Mutations in a minibinder directed at a Tautonia STAS domain protein

Target, a STAS domain protein from Tautonia: MGVATPEHDAGLYRVVEHGDVVEAAILCRNLPEGLCEALIEQATTRGWSRLMIDCSEVYFLTSLGLGALIRLDRLLRPSGGRLRLFGLKPDLRELFEITRIDRVVQICESREQANSSTW

Starting minibinder, 90 residues: SSILEKLREYLKNNEEFTELRKKYLSGEMSAEDFLDKVIEMLEKLAEDNEAAAFFLNVVLTIRRKSPTSEEAARYLLNFYAIVMLYEALQ

The site combines a target loop (Y59, F60, L61, T62) with helices bearing hydrophobic L66, L92, L95 and F96 and acidic D91 and E94. The binder meets it mainly through helix 5. All structures here are computed, and every statement about binding rests on prediction rather than measurement. Mutations are in the binder, and each mutant is compared with the parent sequence, the best design up to that point.

Y24Q/R74H/F79Y/A81G is expected to be a weaker binder. The pose changes, and binder positions 24, 74 and 81 lose their contacts with the target loop, H74 only grazing target S63. Y79 leaves target L95 to lie against T99 and I101, hydrogen bonding to the T99 backbone, which apparently does not compensate.

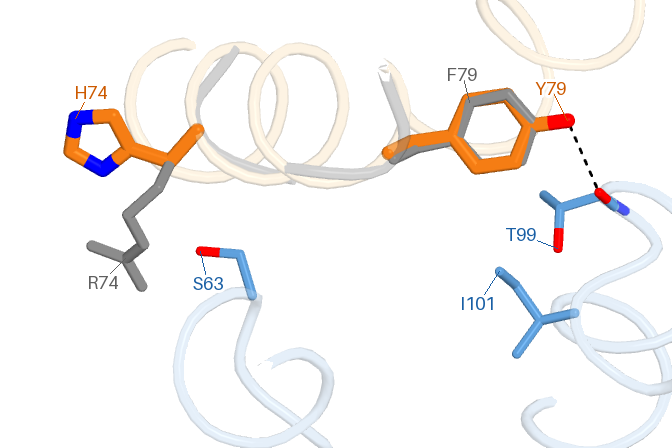
R74H and F79Y near target S63, T99 and I101, with the old binder laid onto the new pose; in close-ups, old side chains are gray, new ones orange and target residues blue. The close-ups each come from a single predicted structure, whose polar contacts are dashed; some don't hold up in repeat predictions, and the text doesn't count them.

R74W/A81M underperforms badly in silico, and no reliable complex is obtained. In the parent, binder R74 rests on target Y59 and F60 and forms a salt bridge with D91, while binder A81 sits against target L61 and T62. Both replacements are bulky, but their effects cannot be separated.

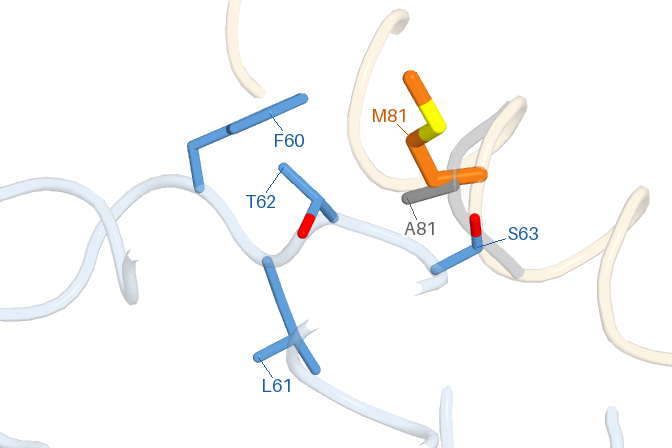
A81M with target F60, L61, T62 and S63.

A large predicted loss follows R74K/L77K/A81V/I82S, again without a dependable pose. Binder L77 normally touches target F60, and binder I82 nestles among target L61, L95, F96 and T99. Lysine and serine would both be poor partners for these largely nonpolar surfaces.

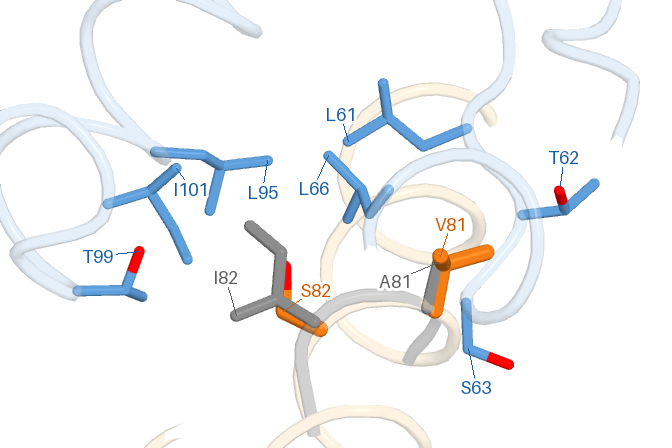
I82S and A81V laid onto the earlier pose, near target L61, L66, L95 and T99.

R74Y/I82F is predicted to impair binding severely. The binder cannot be placed with confidence. Phenylalanine keeps position 82 hydrophobic, but its rigid ring may not fit the space isoleucine occupies; the tyrosine at 74 could also contribute.

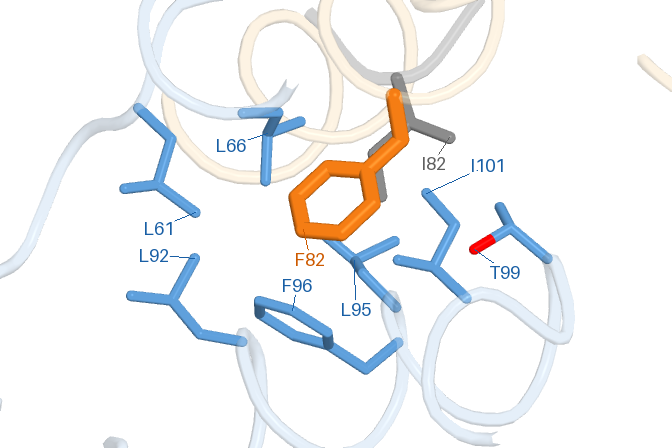
I82F among target L61, L66, L92, L95 and F96.

Y75L/M84T is expected to be a far weaker binder, with no trustworthy pose. Binder Y75 lies across target D91, E94 and L95 and hydrogen bonds to E94, which leucine cannot do. Binder M84 only brushes target S63, making Y75L the likelier cause.

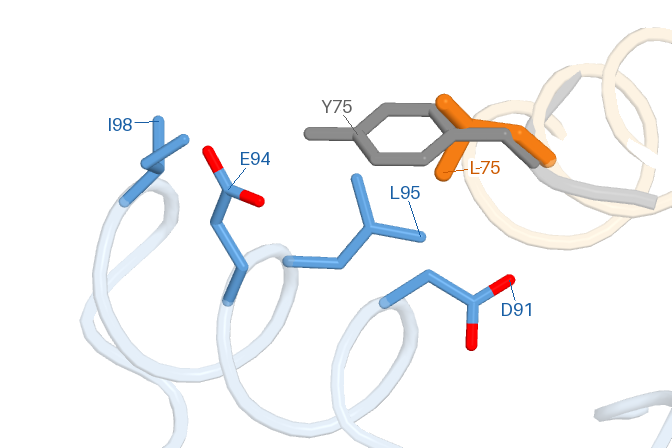
Y75L beside target D91, E94, L95 and I98.

R74Q/Y75V/N78L/L85V also brings a large predicted loss and an uncertain placement. Besides removing the Y75 hydroxyl, it replaces binder N78, which hydrogen bonds to the backbone of target Y59 and L61 and contacts L61 and L92. Leucine is similar in size but cannot satisfy backbone polar groups. No single mutation can be assigned the loss.

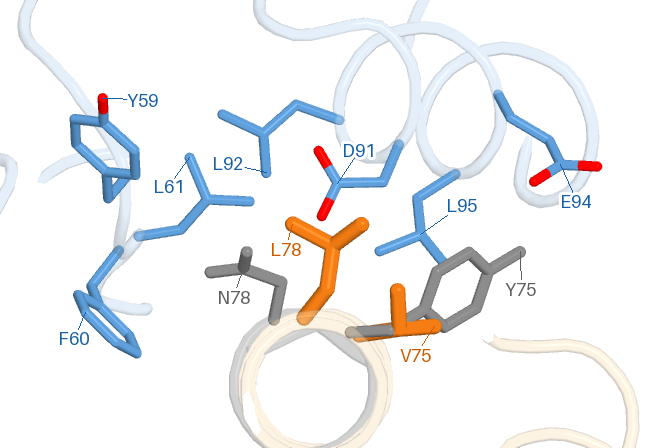
N78L and Y75V laid onto the earlier pose, near target Y59, L61, E94 and L95.

R74I leaves predicted binding about the same, and the parent is kept. Isoleucine preserves the contacts with target Y59 and F60 while giving up the salt bridge to D91. That charge pair therefore appears dispensable, with nonpolar contact against the aromatic rings sufficient here.

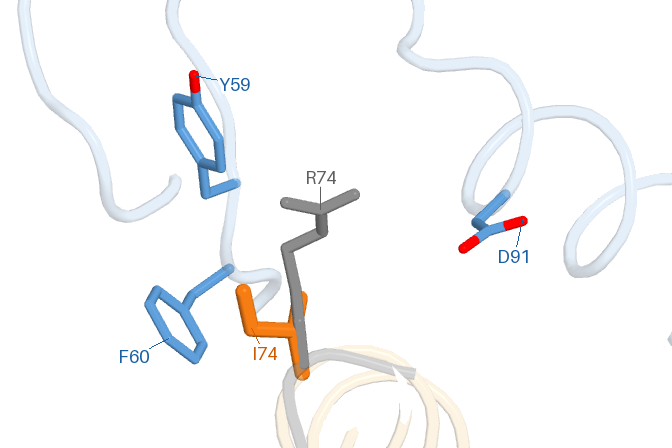
R74I with target Y59, F60 and D91.

Y75K alone strongly underperforms in silico. Lysine might seem suited to an acidic patch, yet it makes only marginal contact with target D91 and loses the tyrosine's interactions with E94 and L95. The salt bridge from binder K65 to target E94 disappears too, suggesting that the ring and hydroxyl help organize this region.

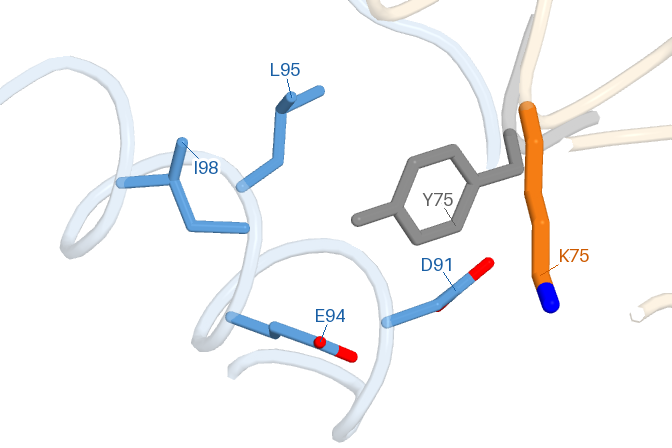
Y75K near target D91, E94, L95 and I98.

For K65R/R74Q/A81G/I82T, the predicted loss is large and no binding mode is resolved. Arginine retains the charge that pairs with target E94. More plausible liabilities are the smaller, more polar threonine at 82 and the glycine at 81, which removes a methyl contact and tends to destabilize helices.

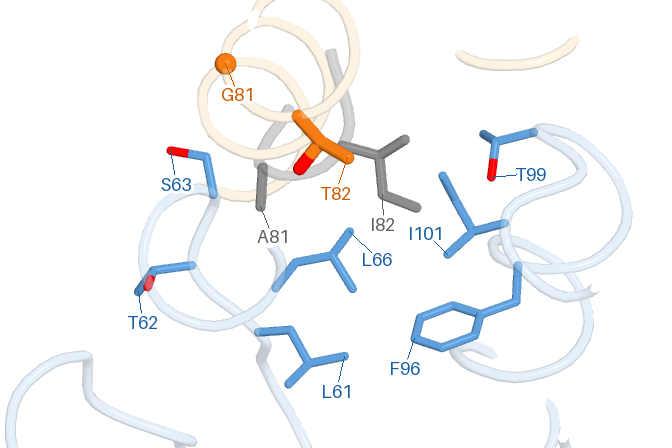
I82T and A81G near target L61, T62, L66 and F96.

A81L/I82L is predicted to impair binding greatly, leaving the pose undetermined. Both positions stay hydrophobic, so shape is the probable issue. Leucine adds bulk beside target L61 and T62 at position 81 and moves the side-chain branch point at 82.

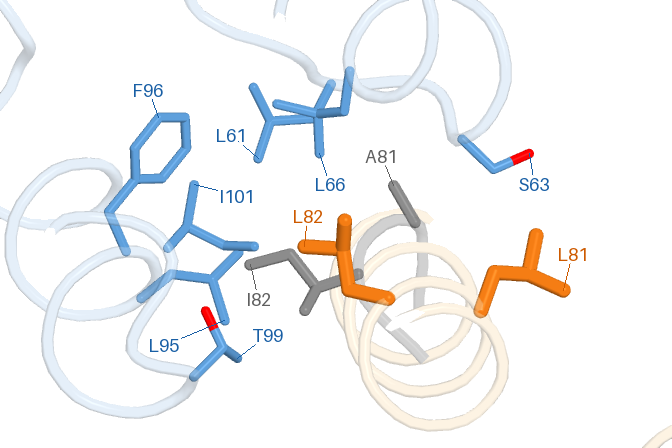
I82L and A81L near target L61, L66, L95 and F96.

L4M/L85A outperforms the parent in silico and becomes the new parent sequence. Binder position 4 has no persistent target contact before or after. A85 still touches target S63 and L66, while binder I82 now reaches L66 and the backbone of binder A88 hydrogen bonds to target R74. The smaller residue may let helix 5 settle closer, although L85A is not tested alone.

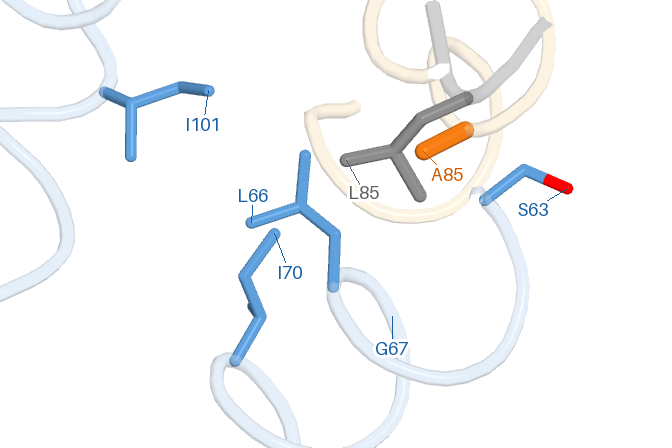
L85A with target S63, L66, G67 and I70.

L89E is expected to be a weaker binder. Glutamate trades the leucine's hydrophobic contacts with target I70 and I101 for contact with G67 and a salt bridge to R71. Binder Y86 picks up I101, but the A88 hydrogen bond to target R74 is lost. The new charge pair seems not to repay these losses.

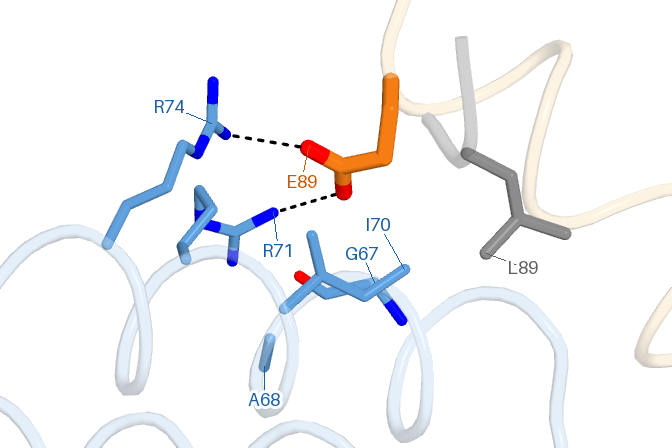
L89E near target G67, I70, R71 and R74, with the old binder laid onto the new pose.

K65Y/R74N/A81L/I82L gives a large predicted loss, with no credible complex. It repeats the earlier leucine pair, disturbing an I82 that now also touches target L66 and I101. It additionally removes the positive charges facing target E94 and D91.

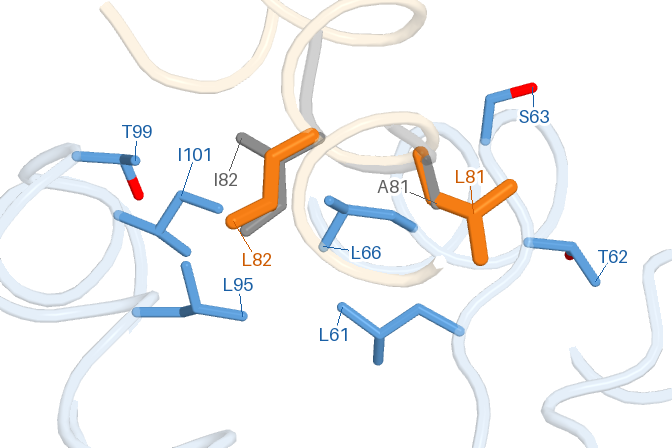
I82L and A81L laid onto the earlier pose, near target L61, L66, L95 and I101.

A81I makes no appreciable difference to predicted binding and is not retained. Isoleucine keeps the contacts with target L61 and T62, but binder I82 loses target L66, and binder A85 loses S63 and L66. Position 81 can thus accept some bulk, which points toward position 82 in the earlier combined losses without proving it.

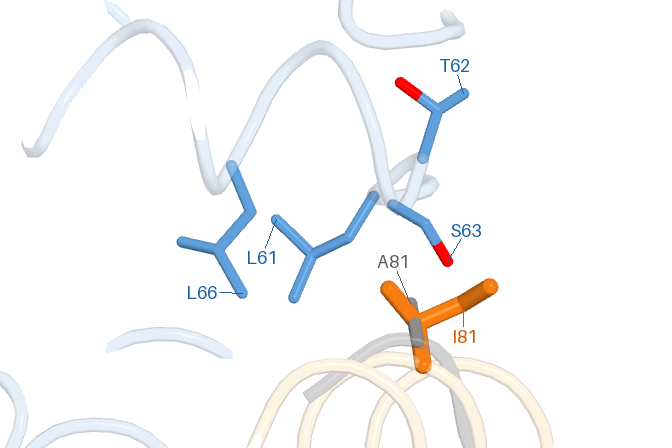
A81I with target L61, T62, S63 and L66.

I62G is predicted to improve binding greatly and is carried forward. This position in binder helix 4 makes no lasting target contact with either residue. Elsewhere, binder M4 gains target T99, binder F54 gains target I98, and binder Y86 hydrogen bonds to the T99 backbone, while binder L89 loses I101. Removing the side chain may let the helices repack, but the contacts do not establish a mechanism.

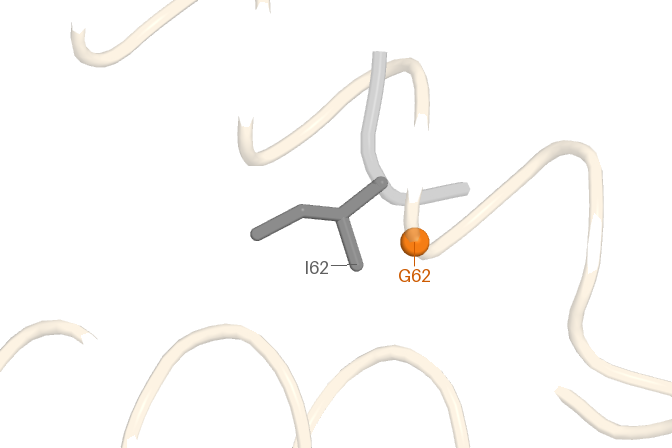
I62G, with no target residue close enough to be drawn.

K65Y/R74V/N78W/A88F underperforms by a wide margin in silico and yields no convincing pose. Binder K65, now paired with both target D91 and E94, loses its charge. Tryptophan at 78 is unlikely to reproduce the asparagine's bonds to the target loop, and phenylalanine at 88 may crowd target G67 and I70.

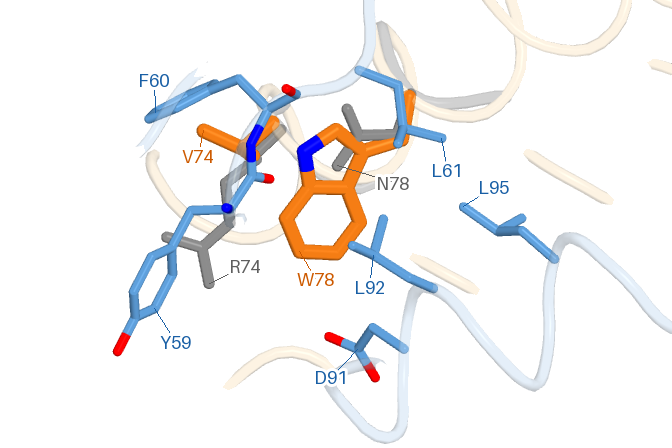
N78W and R74V laid onto the earlier pose, near target Y59, F60, L61 and L92.

R8L/A53N/T61R/A88E is expected to be a stronger binder, and all four mutations enter the parent sequence. Binder positions 8 and 53 remain out of steady contact, whereas binder R61 newly reaches target E94 to form a salt bridge. E88 keeps target G67 and I70 and exchanges the backbone bond to target R74 for a salt bridge with R71. Binder Y86 adds a hydrogen bond to the target I101 backbone. Charge complementarity is a plausible explanation, though no mutation is isolated.

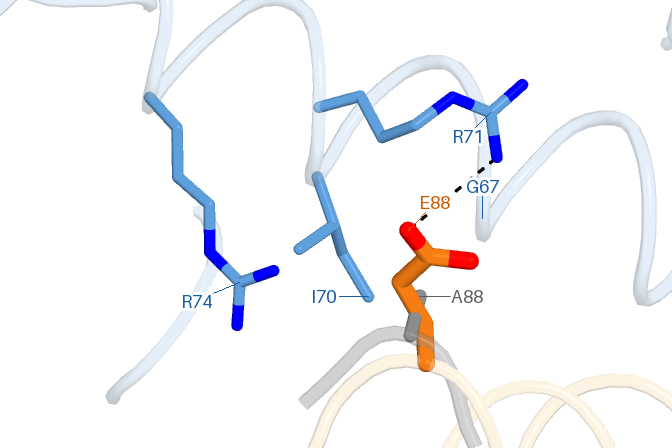
A88E with target G67, I70, R71 and R74.

With Y86R/E88V, predicted binding is essentially unchanged, so the parent stands. R86 keeps the hydrogen bond to the target T99 backbone but loses I101. V88 gives up the R71 salt bridge and restores the backbone bond to target R74, while binder L89 loses target I70. Both positions seem to admit alternatives, unless their effects offset each other.

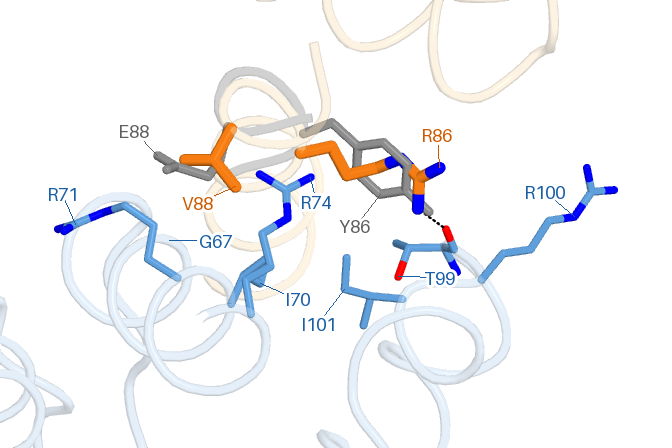
E88V and Y86R near target I70, R71, R74, T99 and I101.

M84T/A85R is predicted to impair binding sharply. T84 and the backbone of binder A81 gain hydrogen bonds to target S63, but R85 retains only target L66, and binder Y86 loses its interactions with target T99 and I101. A long, charged side chain at 85 may displace this end of the helix, although M84T could share responsibility.

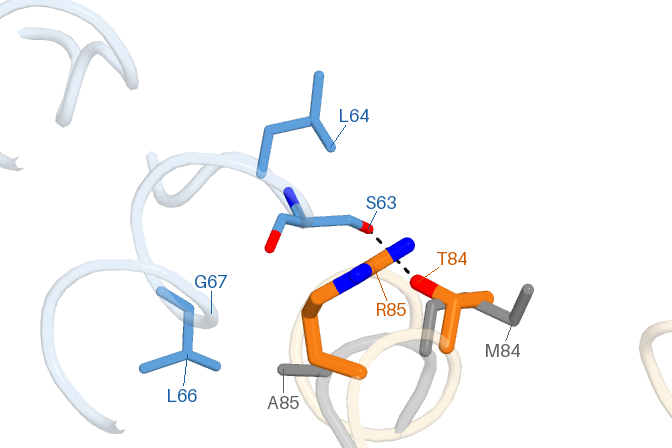
A85R and M84T with target S63, L64, L66 and G67.

The best design overall carries L4M/R8L/A53N/T61R/I62G/L85A/A88E. It has a confidently modelled interface and is expected to be a far stronger binder than the starting sequence.

Final design: SSIMEKLLEYLKNNEEFTELRKKYLSGEMSAEDFLDKVIEMLEKLAEDNEAANFFLNVVLRGRRKSPTSEEAARYLLNFYAIVMAYEELQ

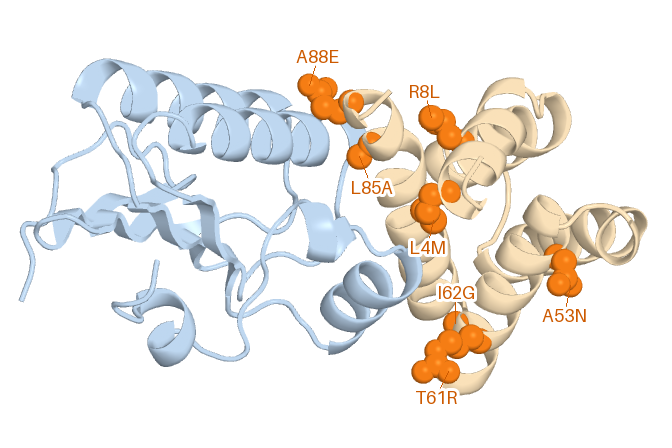
The final complex, with the target pale blue, the binder pale orange and side chains that differ from the start as orange spheres.

For this target, the predictions favor a helix anchored by binder Y75, N78 and I82. Tyrosine spans target D91, E94 and L95, asparagine bonds to the backbone of target Y59 and L61, and isoleucine fills the hydrophobic patch around target L61, L66, L95 and F96. Every mutant altering one of these shows a large predicted loss, although only position 75 is changed alone. Further along, the predictions favor alanine at binder position 85 and leucine at 89, facing target I70; mutants with arginine at 85 or glutamate at 89 fare worse.

Charges appear best placed at the edges, with binder R61 and K65 facing the acidic patch and binder E88 facing target R71. Binder positions 74 and 81 tolerate isoleucine against the target loop, and 86 can reach the target T99 backbone with tyrosine or arginine. Glycine at binder position 62 is strongly favored despite its lack of direct contact. Overall, the predictions argue against sacrificing well-fitted hydrophobic or aromatic contacts for the sake of an added charge.